# Fitting an antibody Fv to the loops of flavodoxin

Let's begin with the surface our antibody covers: a patch of bacterial flavodoxin made mostly of loops, where hydrophobic side chains sit beside lysines and exposed backbone. Nothing here is measured; every structure and every effect on binding is a computed prediction.

The target: MKIAIRYYSKFGHSAQMAQVIGDVMGVKPESIETPLTEEVDILFVGAGLFLGKVNGGIKDFARSLNPQKVKKVVCFGSSAIVNSPVPQLRSIFEDLGFSVATESFSCHGSMGPIYGGHPNADDLQSLREFVSRNYK

The starting Fv: VH: QVQLQQSAAELARPGASVKMSCKASGYTFAAFIIHWIKQRPGQGLEWIGYIDLEDGDKEYNQKFRDKTTLTADKSSSTAYMQLSSLTSEDSAVYYCARLPHEYDYESYWGQGTLVTVSA VL: QAVVTQESALTTSPGETVTLTCRSSTGAVTAGNYPNWVQEKPDHLFTGLIGGTSIRIPGVPARFSGSLIGDKAALTITGAQTEDEAIYFCALVYNGNLVFGGGTKLTVL

Predicted structure:
């Protein structure tokens, strides 16, 4: 089973989550700046919100892919207080013809003293369990 | 302590371009997001857009997308904003600022750069 | 297009408590709009006061507090001082945009 992990991370939260997925799946996570040209069974894609939006680079990355070469997209991400990034990630990939998994993962990220230390050890353990349960 | 030092006032003719700078110091964060804001007398504040000094990621308020160009020099911790095709509507004070968002609650403002466009 | 509305002017006296509000044209203001407040004093001196609804920026006097009251964001000055005479702006986040209110001129007599 071929796995790829791609993320956009401005503040480190999505990169941290991507690393956990990579540890479980035995795959090196990379930013969306790294092209994906090979055929994969599962693409994990992650981002957070900034000013209420997923970064436009995610859409550019999705446009660079061939949906026929990606069997399933799995979305993950973090948000500080409200709104998961997952609905926007899902919409970007579905609109371009990808098959997006119904299962996804999101948790809070830190905003200074608010949710300080998030994603925390419990959040990351929940992510490990999510990935292990669904894809191992 | 975070400081944002902006370049000196600009006097320009209609149709010209100006480029102003915003030098950041005292940052201890992984990402340096600089916002740009326009203030005309009696018009309040308008958000222009942002640029990330770390990787050059940027977004514009649609109103300003054809008027402004945001760039950055990471090595000098300096953001730039260029205004093109100047008209009297561009006469304003322009601020750079660190503003609150999903990952940060803090707000620090530069002193402003006055742009005056006159024939 | 979202419009953020503030009182145009308010008057208070030294020692009094005054509350400024920040209303959204799209509905109730929530924490997800990341309400923030900035003070403008003469010669374009801007000082951030409150971010993330209620978090006081380091160095801001304790008499300033932020909250959500009803459908609005609010800035409360408890025990106003003469140096608090200024223009106060709020800003709200909307789907990729930051929108400022028109500002409230606070007079302290």
């Amino acid at each position: 089973m071929k796995i790829a992990i791609r993320y956009y991370s401005k503040f480190g939260h999505s990169a941290q989550m991507a690393q956990v997925i990579g540890d479980v799946m035995g795959v090196k996570p990379e930013s969306i700046e790294t092209p994906l040209t090979e055929e994969v069974d599962i693409l994990f894609v992650g981002a957070g919100l900034f000013l209420g939006k997923v970064n436009g680079g995610i859409k550019d990355f999705a446009r660079s892919l061939n949906p026929q070469k990606v069997k399933k997209v799995v979305c993950f991400g973090s948000s500080a207080i409200v709104n998961s990034p997952v609905p926007q990630l899902r919409s970007i990939f579905e609109d371009l013809g990808f098959s997006v998994a119904t299962e996804s993962f999101s948790c809070h990220g830190s905003m200074g003293p608010i949710y300080g230390g998030h994603p925390n050890a419990d959040d990351l353990q929940s992510l490990r369990e999510f990935v292990s349960r669904n894809y191992k | 302590q975070v400081q944002l030092q902006q370049s000196a006032a600009e006097l320009a003719r209609p149709g010209a371009s100006v480029k102003m700078s915003c030098k950041a110091s005292g940052y201890t964060f992984a990402a340096f997001i600089i916002h740009w804001i326009k203030q005309r007398p009696g018009q309040g504040l308008e958000w222009i857009g942002y640029i990330d000094l770390e990787d050059g990621d940027k977004e514009y308020n649609q109103k300003f997308r054809d008027k402004t160009t945001l760039t950055a020099d990471k090595s000098s911790s300096t953001a730039y904003m260029q205004l093109s095709s100047l008209t009297s509507e561009d006469s304003a004070v322009y601020y750079c600022a660190r503003l609150p968002h999903e990952y940060d609650y803090e707000s620090y403002w530069g002193q402003g750069t006055l742009v005056t466009v006159s024939a | 297009q979202a419009v953020v509305t503030q009182e145009s002017a308010l008057t208070t006296s030294p020692g009094e408590t005054v509350t400024l509000t920040c209303r959204s044209s799209t509905g109730a203001v929530t924490a997800g709009n990341y309400p923030n407040w900035v003070q403008e004093k003469p010669d374009h001196l801007f000082t951030g006061l409150i971010g993330g609804t209620s978090i006081r920026i380091p160095g801001v006097p304790a008499r300033f507090s932020g909250s959500l009251i009803g459908d609005k964001a609010a800035l409360t000055i408890t025990g106003a001082q003469t140096e608090d005479e200024a223009i106060y702006f709020c800003a709200l986040v909307y789907n990729g945009n930051l929108v400022f209110g028109g500002g409230t001129k606070l007079t302290v007599l």

HC and LC mark the binder's heavy and light chains, numbered sequentially rather than by an antibody scheme. At the outset, CDR-H2 faces target Lys10, CDR-H3 lies across target Phe11 and Phe50, and LC reaches target Leu51, Ile81 and Ile114. Each variant is built on, and compared with, the best design so far, which I'll call the parent sequence.

## 1. HC D52K/D55Y

With HC D52K/D55Y in CDR-H2, predicted engagement is far worse than for the parent sequence, which we keep. HC Asp52 normally forms a salt bridge with target Lys10, while HC Asp55 grazes target Tyr8. The variant cannot be placed reliably. Repulsion between lysines is plausible, though the substitutions aren't tested separately.

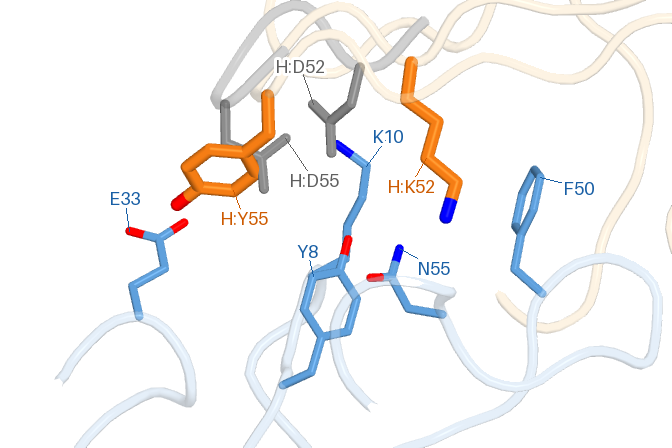
HC D52K/D55Y near target Tyr8 and Lys10, with old side chains gray, new ones orange and target residues blue. Throughout, dashed lines are the polar contacts of just the one model drawn; the description keeps to bonds found in a majority of the models.

## 2. HC E102F

The modelled interaction of the HC E102F variant loses strength, so we set it aside. In CDR-H3, glutamate lies along target Leu49, Phe50 and Leu51 and hydrogen-bonds to the target backbone at Leu51 and Gly52. Phenylalanine meets target Ala80 and Ile81 instead, apparently a poor exchange for those bonds.

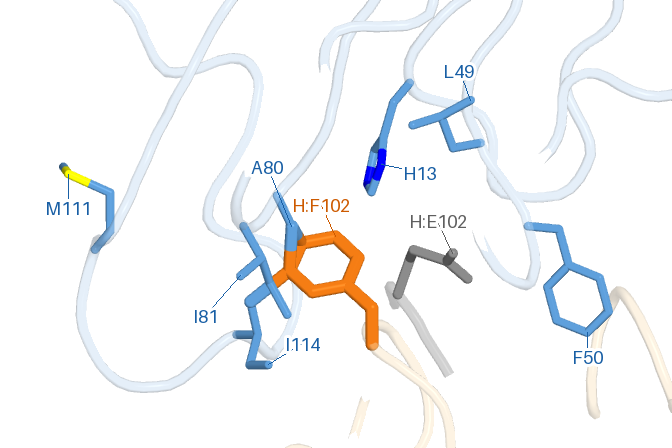
HC E102F among target Leu49, Phe50, Ala80 and Ile81.

## 3. HC Y103H

The predicted outcome of HC Y103H is no real change in binding. Either ring at this CDR-H3 position rests against target Phe11 and His13, suggesting that histidine supplies a similar flat surface. Tyrosine stays.

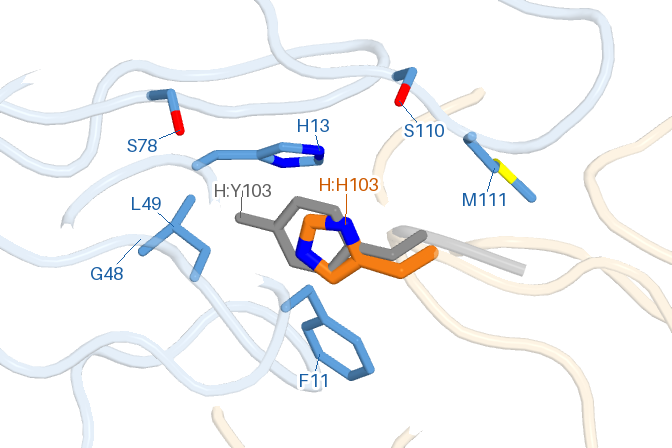
HC Y103H beside target Phe11 and His13.

## 4. HC H101N

With HC H101N in place, the target is predicted to be engaged better. Histidine in CDR-H3 touches target Phe11 and Phe50; asparagine keeps only Phe50. The smaller polar residue may fit more comfortably, but the contacts don't explain the gain. This becomes the parent sequence.

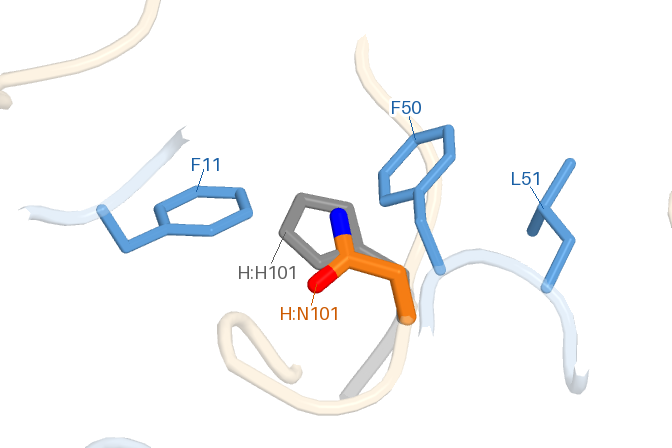
HC H101N with target Phe11, Phe50 and Leu51.

## 5. HC D57N/E102L/D104F

The computed interaction of HC D57N/E102L/D104F weakens sharply, and we discard it. In the parent sequence, HC Asp57 pairs with target Lys10 and hydrogen-bonds to target Asn55, HC Glu102 holds the target backbone, and HC Asp104 skims target Met111. Removing all three acids leaves no dependable binding arrangement, so we can't apportion the blame.

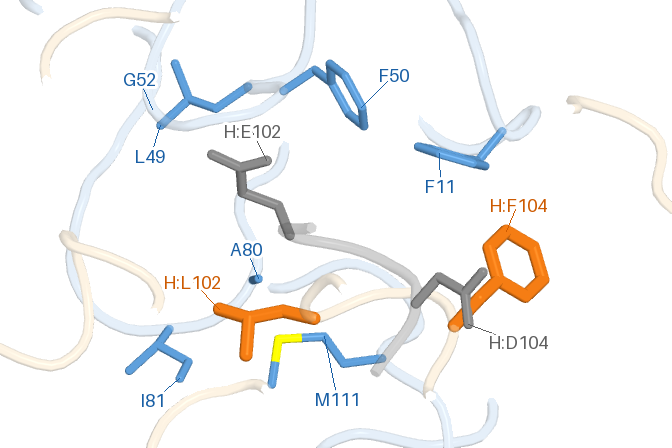
HC E102L/D104F near target Phe50, Gly52 and Met111.

## 6. HC N101H with LC I55N/L98Y

HC N101H with LC I55N/L98Y brings no real change in expected binding. HC His101 regains target Phe11. In CDR-L2, LC Asn55 gives up isoleucine's packing against target Pro113 and Ile114, while LC Tyr98 in CDR-L3 meets target Leu51 as leucine does. Opposing effects may be cancelling. The parent sequence stands.

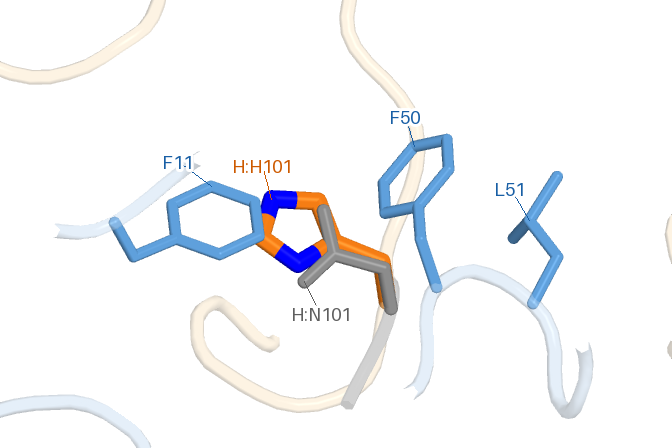
HC N101H beside target Phe11 and Phe50.

## 7. HC A31P/D104Y

With HC A31P/D104Y, modelled engagement improves. In CDR-H1, proline keeps alanine's contact with target Phe11 and adds target Lys10. In CDR-H3, a scarcely engaged aspartate becomes a tyrosine leaning on that same Phe11. Fuller burial of this ring could explain the gain, though neither substitution is isolated. We carry both forward.

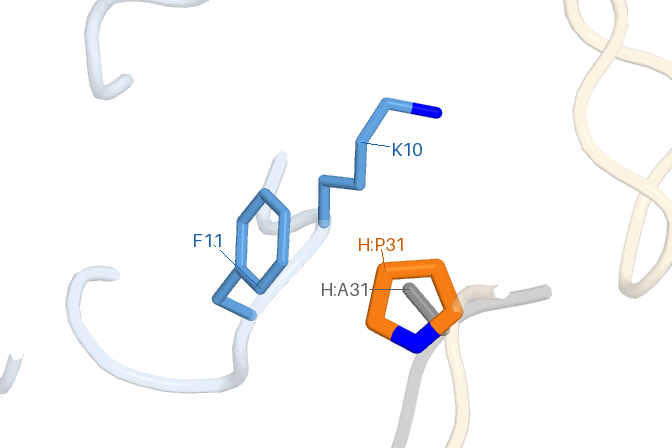
HC A31P next to target Lys10 and Phe11.

## 8. HC P31F/D57T

The HC P31F/D57T variant loses a great deal of predicted strength and is dropped. HC Phe31 touches target Lys10 but lets go of Phe11. HC Thr57 offers that lysine a hydrogen bond in place of a salt bridge and loses target Asn55. The bridge from HC Glu59 to target Lys53 also goes, so weaker charge pairing probably contributes.

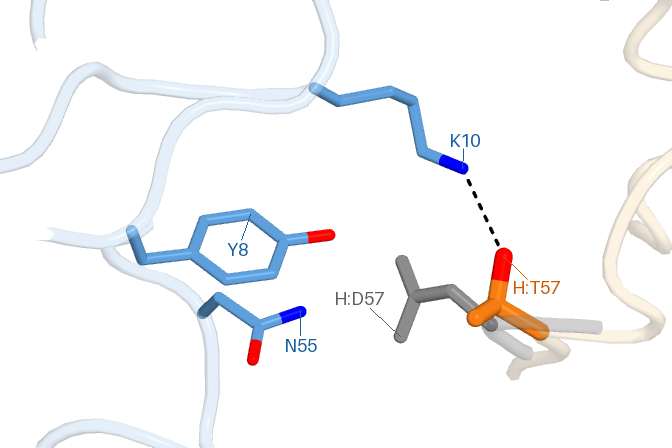
HC D57T with target Tyr8, Lys10 and Asn55.

## 9. HC P31I/D52R with LC G96R

The outcome of HC P31I/D52R with LC G96R is a large predicted loss of binding. There is no trustworthy structure, so consider the old contacts: HC Pro31 covers target Lys10 and Phe11, HC Asp52 pairs with that lysine, and LC Gly96 bonds backbone to backbone with target Leu51. Arginines could bring both repulsion and crowding. We keep the parent sequence.

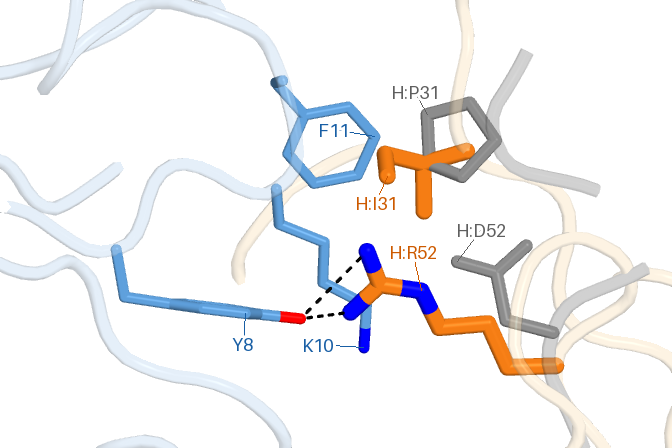
HC P31I/D52R near target Tyr8, Lys10 and Phe11.

## 10. HC Y103I

With HC Y103I in place, computed engagement is far worse. By now, tyrosine nestles among target Phe11, His13, Leu49 and Phe50 and hydrogen-bonds to the Leu49 backbone. Isoleucine keeps only Phe11 of these, adding a backbone bond to target Gly112. Since histidine is tolerated in variant 3, I suspect a flat ring matters. We retain tyrosine.

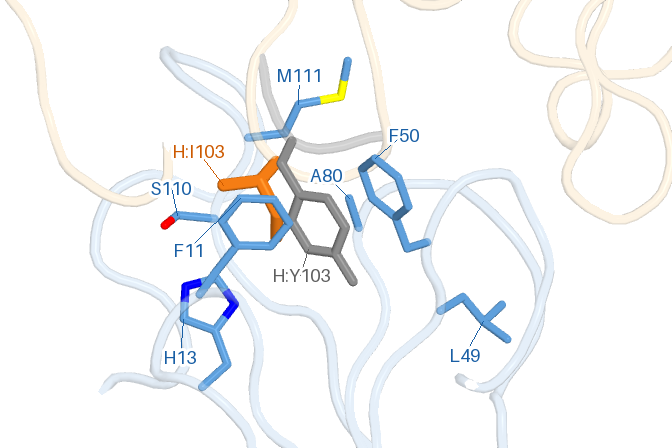
HC Y103I among target Phe11, His13, Leu49 and Phe50.

## 11. HC E59W

The interaction made by HC E59W is predicted to weaken. This CDR-H2 glutamate forms a salt bridge with target Lys53, whereas tryptophan simply lies against it. Charge seems more useful here than bulk, and glutamate stays.

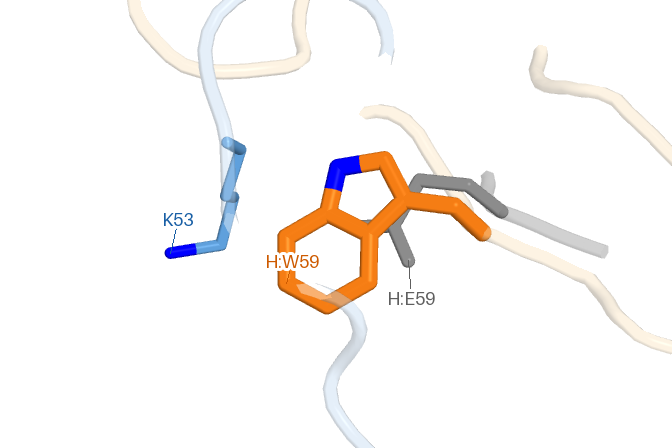
HC E59W beside target Lys53.

## 12. HC Y105F with LC Y34L/V93A

HC Y105F with LC Y34L/V93A yields a gain in modelled binding. The CDR-H3 ring moves from target Met111 and Pro113 to Gly112. In CDR-L1, LC Leu34 keeps target Ile81 and adds target Leu51, which LC Ala93 still touches and LC Leu98 now joins. A snugger hydrophobic seat for that leucine may help, but credit belongs to the set. All three enter the parent sequence.

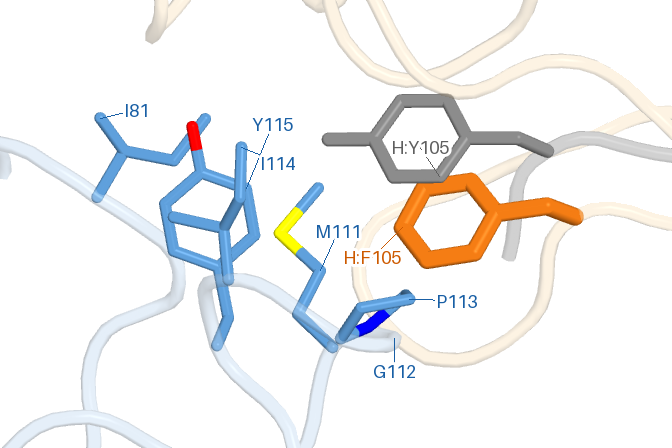
HC Y105F along target Met111, Gly112 and Pro113.

## 13. LC N95S

With LC N95S, the target is expected to be engaged about as well as before. Asparagine in CDR-L3 rests on target Lys53; serine only brushes target Leu51, Gly52 and Lys53. That packing appears dispensable, but without a gain we keep asparagine.

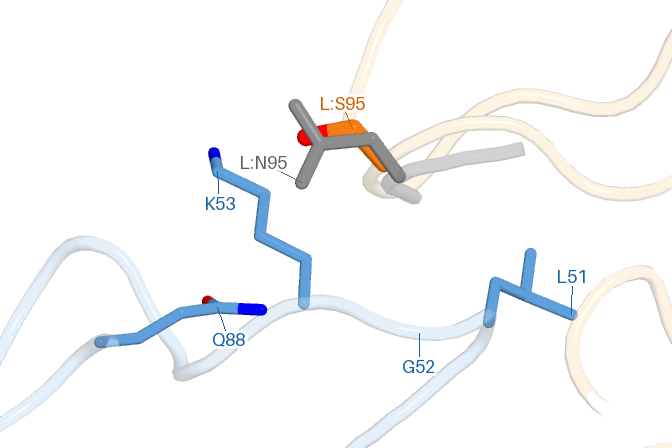
LC N95S near target Leu51, Gly52 and Lys53.

## 14. LC G96P

The LC G96P variant loses much of its computed strength. Glycine's backbone hydrogen bond to target Leu51 disappears as proline meets target Lys53, and LC Ala93 loses that leucine too. Proline has no amide hydrogen and restricts the backbone, either of which could spoil the fit. A new bond from LC Asn95 to target Gly52 doesn't rescue it, so glycine remains.

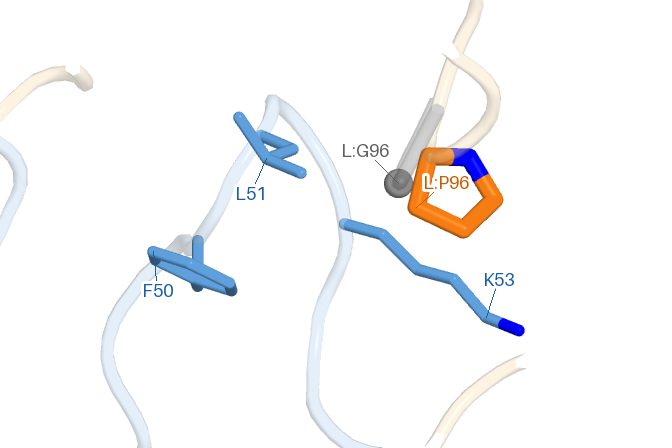
LC G96P with target Phe50, Leu51 and Lys53.

## 15. HC Y103Q with LC L34G

The outcome of HC Y103Q with LC L34G is a steep fall in predicted binding, and neither is kept. Glutamine hydrogen-bonds to target His13 and the target backbone at Leu49 and Ser78, but of tyrosine's packing it retains only target Phe11. LC Gly34 abandons target Leu51 and Ile81. The binder shifts, losing links to target Lys53 and Asn55. New polar contacts apparently cannot replace the lost packing.

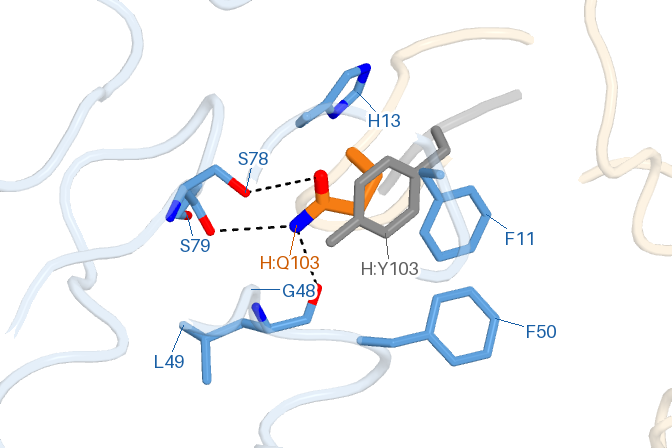
HC Y103Q among target Phe11, His13, Leu49 and Ser78.

## 16. HC N101I/F105S

With HC N101I/F105S in place, modelled engagement is worse, and the parent sequence stands. HC Ile101 trades target Phe50 for Leu51, while HC Ser105 loses target Gly112 and finds no lasting partner. Between them, HC Glu102 and Tyr103 lose their bonds to the target backbone at Gly52 and Leu49, respectively, suggesting that CDR-H3 sits less well.

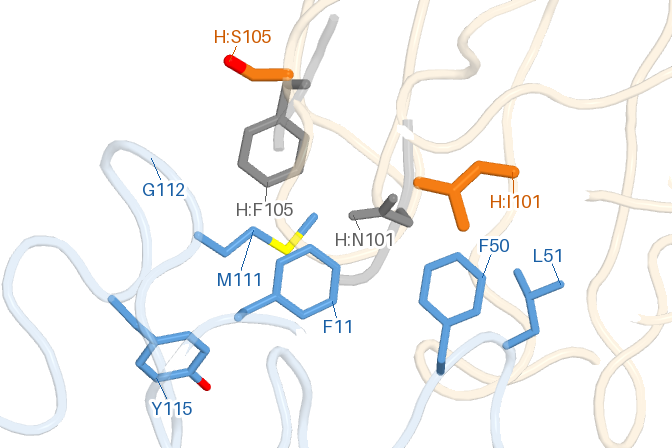
HC N101I/F105S near target Phe50, Leu51 and Gly112.

## What this surface wants

Our best design comes from variant 12 and carries HC A31P/H101N/D104Y/Y105F with LC Y34L/V93A. Its interface is confidently modelled, and its predicted binding is far better than at the start.

Its sequence: VH: QVQLQQSAAELARPGASVKMSCKASGYTFAPFIIHWIKQRPGQGLEWIGYIDLEDGDKEYNQKFRDKTTLTADKSSSTAYMQLSSLTSEDSAVYYCARLPNEYYFESYWGQGTLVTVSA VL: QAVVTQESALTTSPGETVTLTCRSSTGAVTAGNLPNWVQEKPDHLFTGLIGGTSIRIPGVPARFSGSLIGDKAALTITGAQTEDEAIYFCALAYNGNLVFGGGTKLTVL

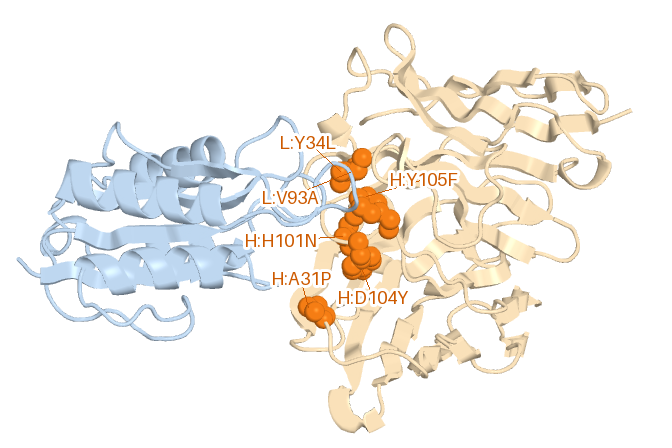
The whole final complex, with flavodoxin pale blue, the binder pale orange and side chains that differ from the start as orange spheres.

So what do the predictions favor? First, acids facing the lysines: HC Asp52 and Asp57 for target Lys10, and HC Glu59 for target Lys53.

Second, they favor a CDR-H3 that combines backbone recognition with aromatic packing: glutamate at HC 102, a flat ring at HC 103 and, less decisively, asparagine at HC 101.

Third, they favor close cover for hydrophobic loops. HC Pro31 and Tyr104 meet target Phe11, HC Phe105 lies on target Gly112, and LC Leu34 and Ala93 flank target Leu51, although these gains are seen only in combination. Glycine at LC 96 preserves the backbone bond to that leucine.

The predictions argue against adding positive charge near the target's lysines, trading the interacting acids for hydrophobic bulk, removing the ring at HC 103, or putting proline at LC 96.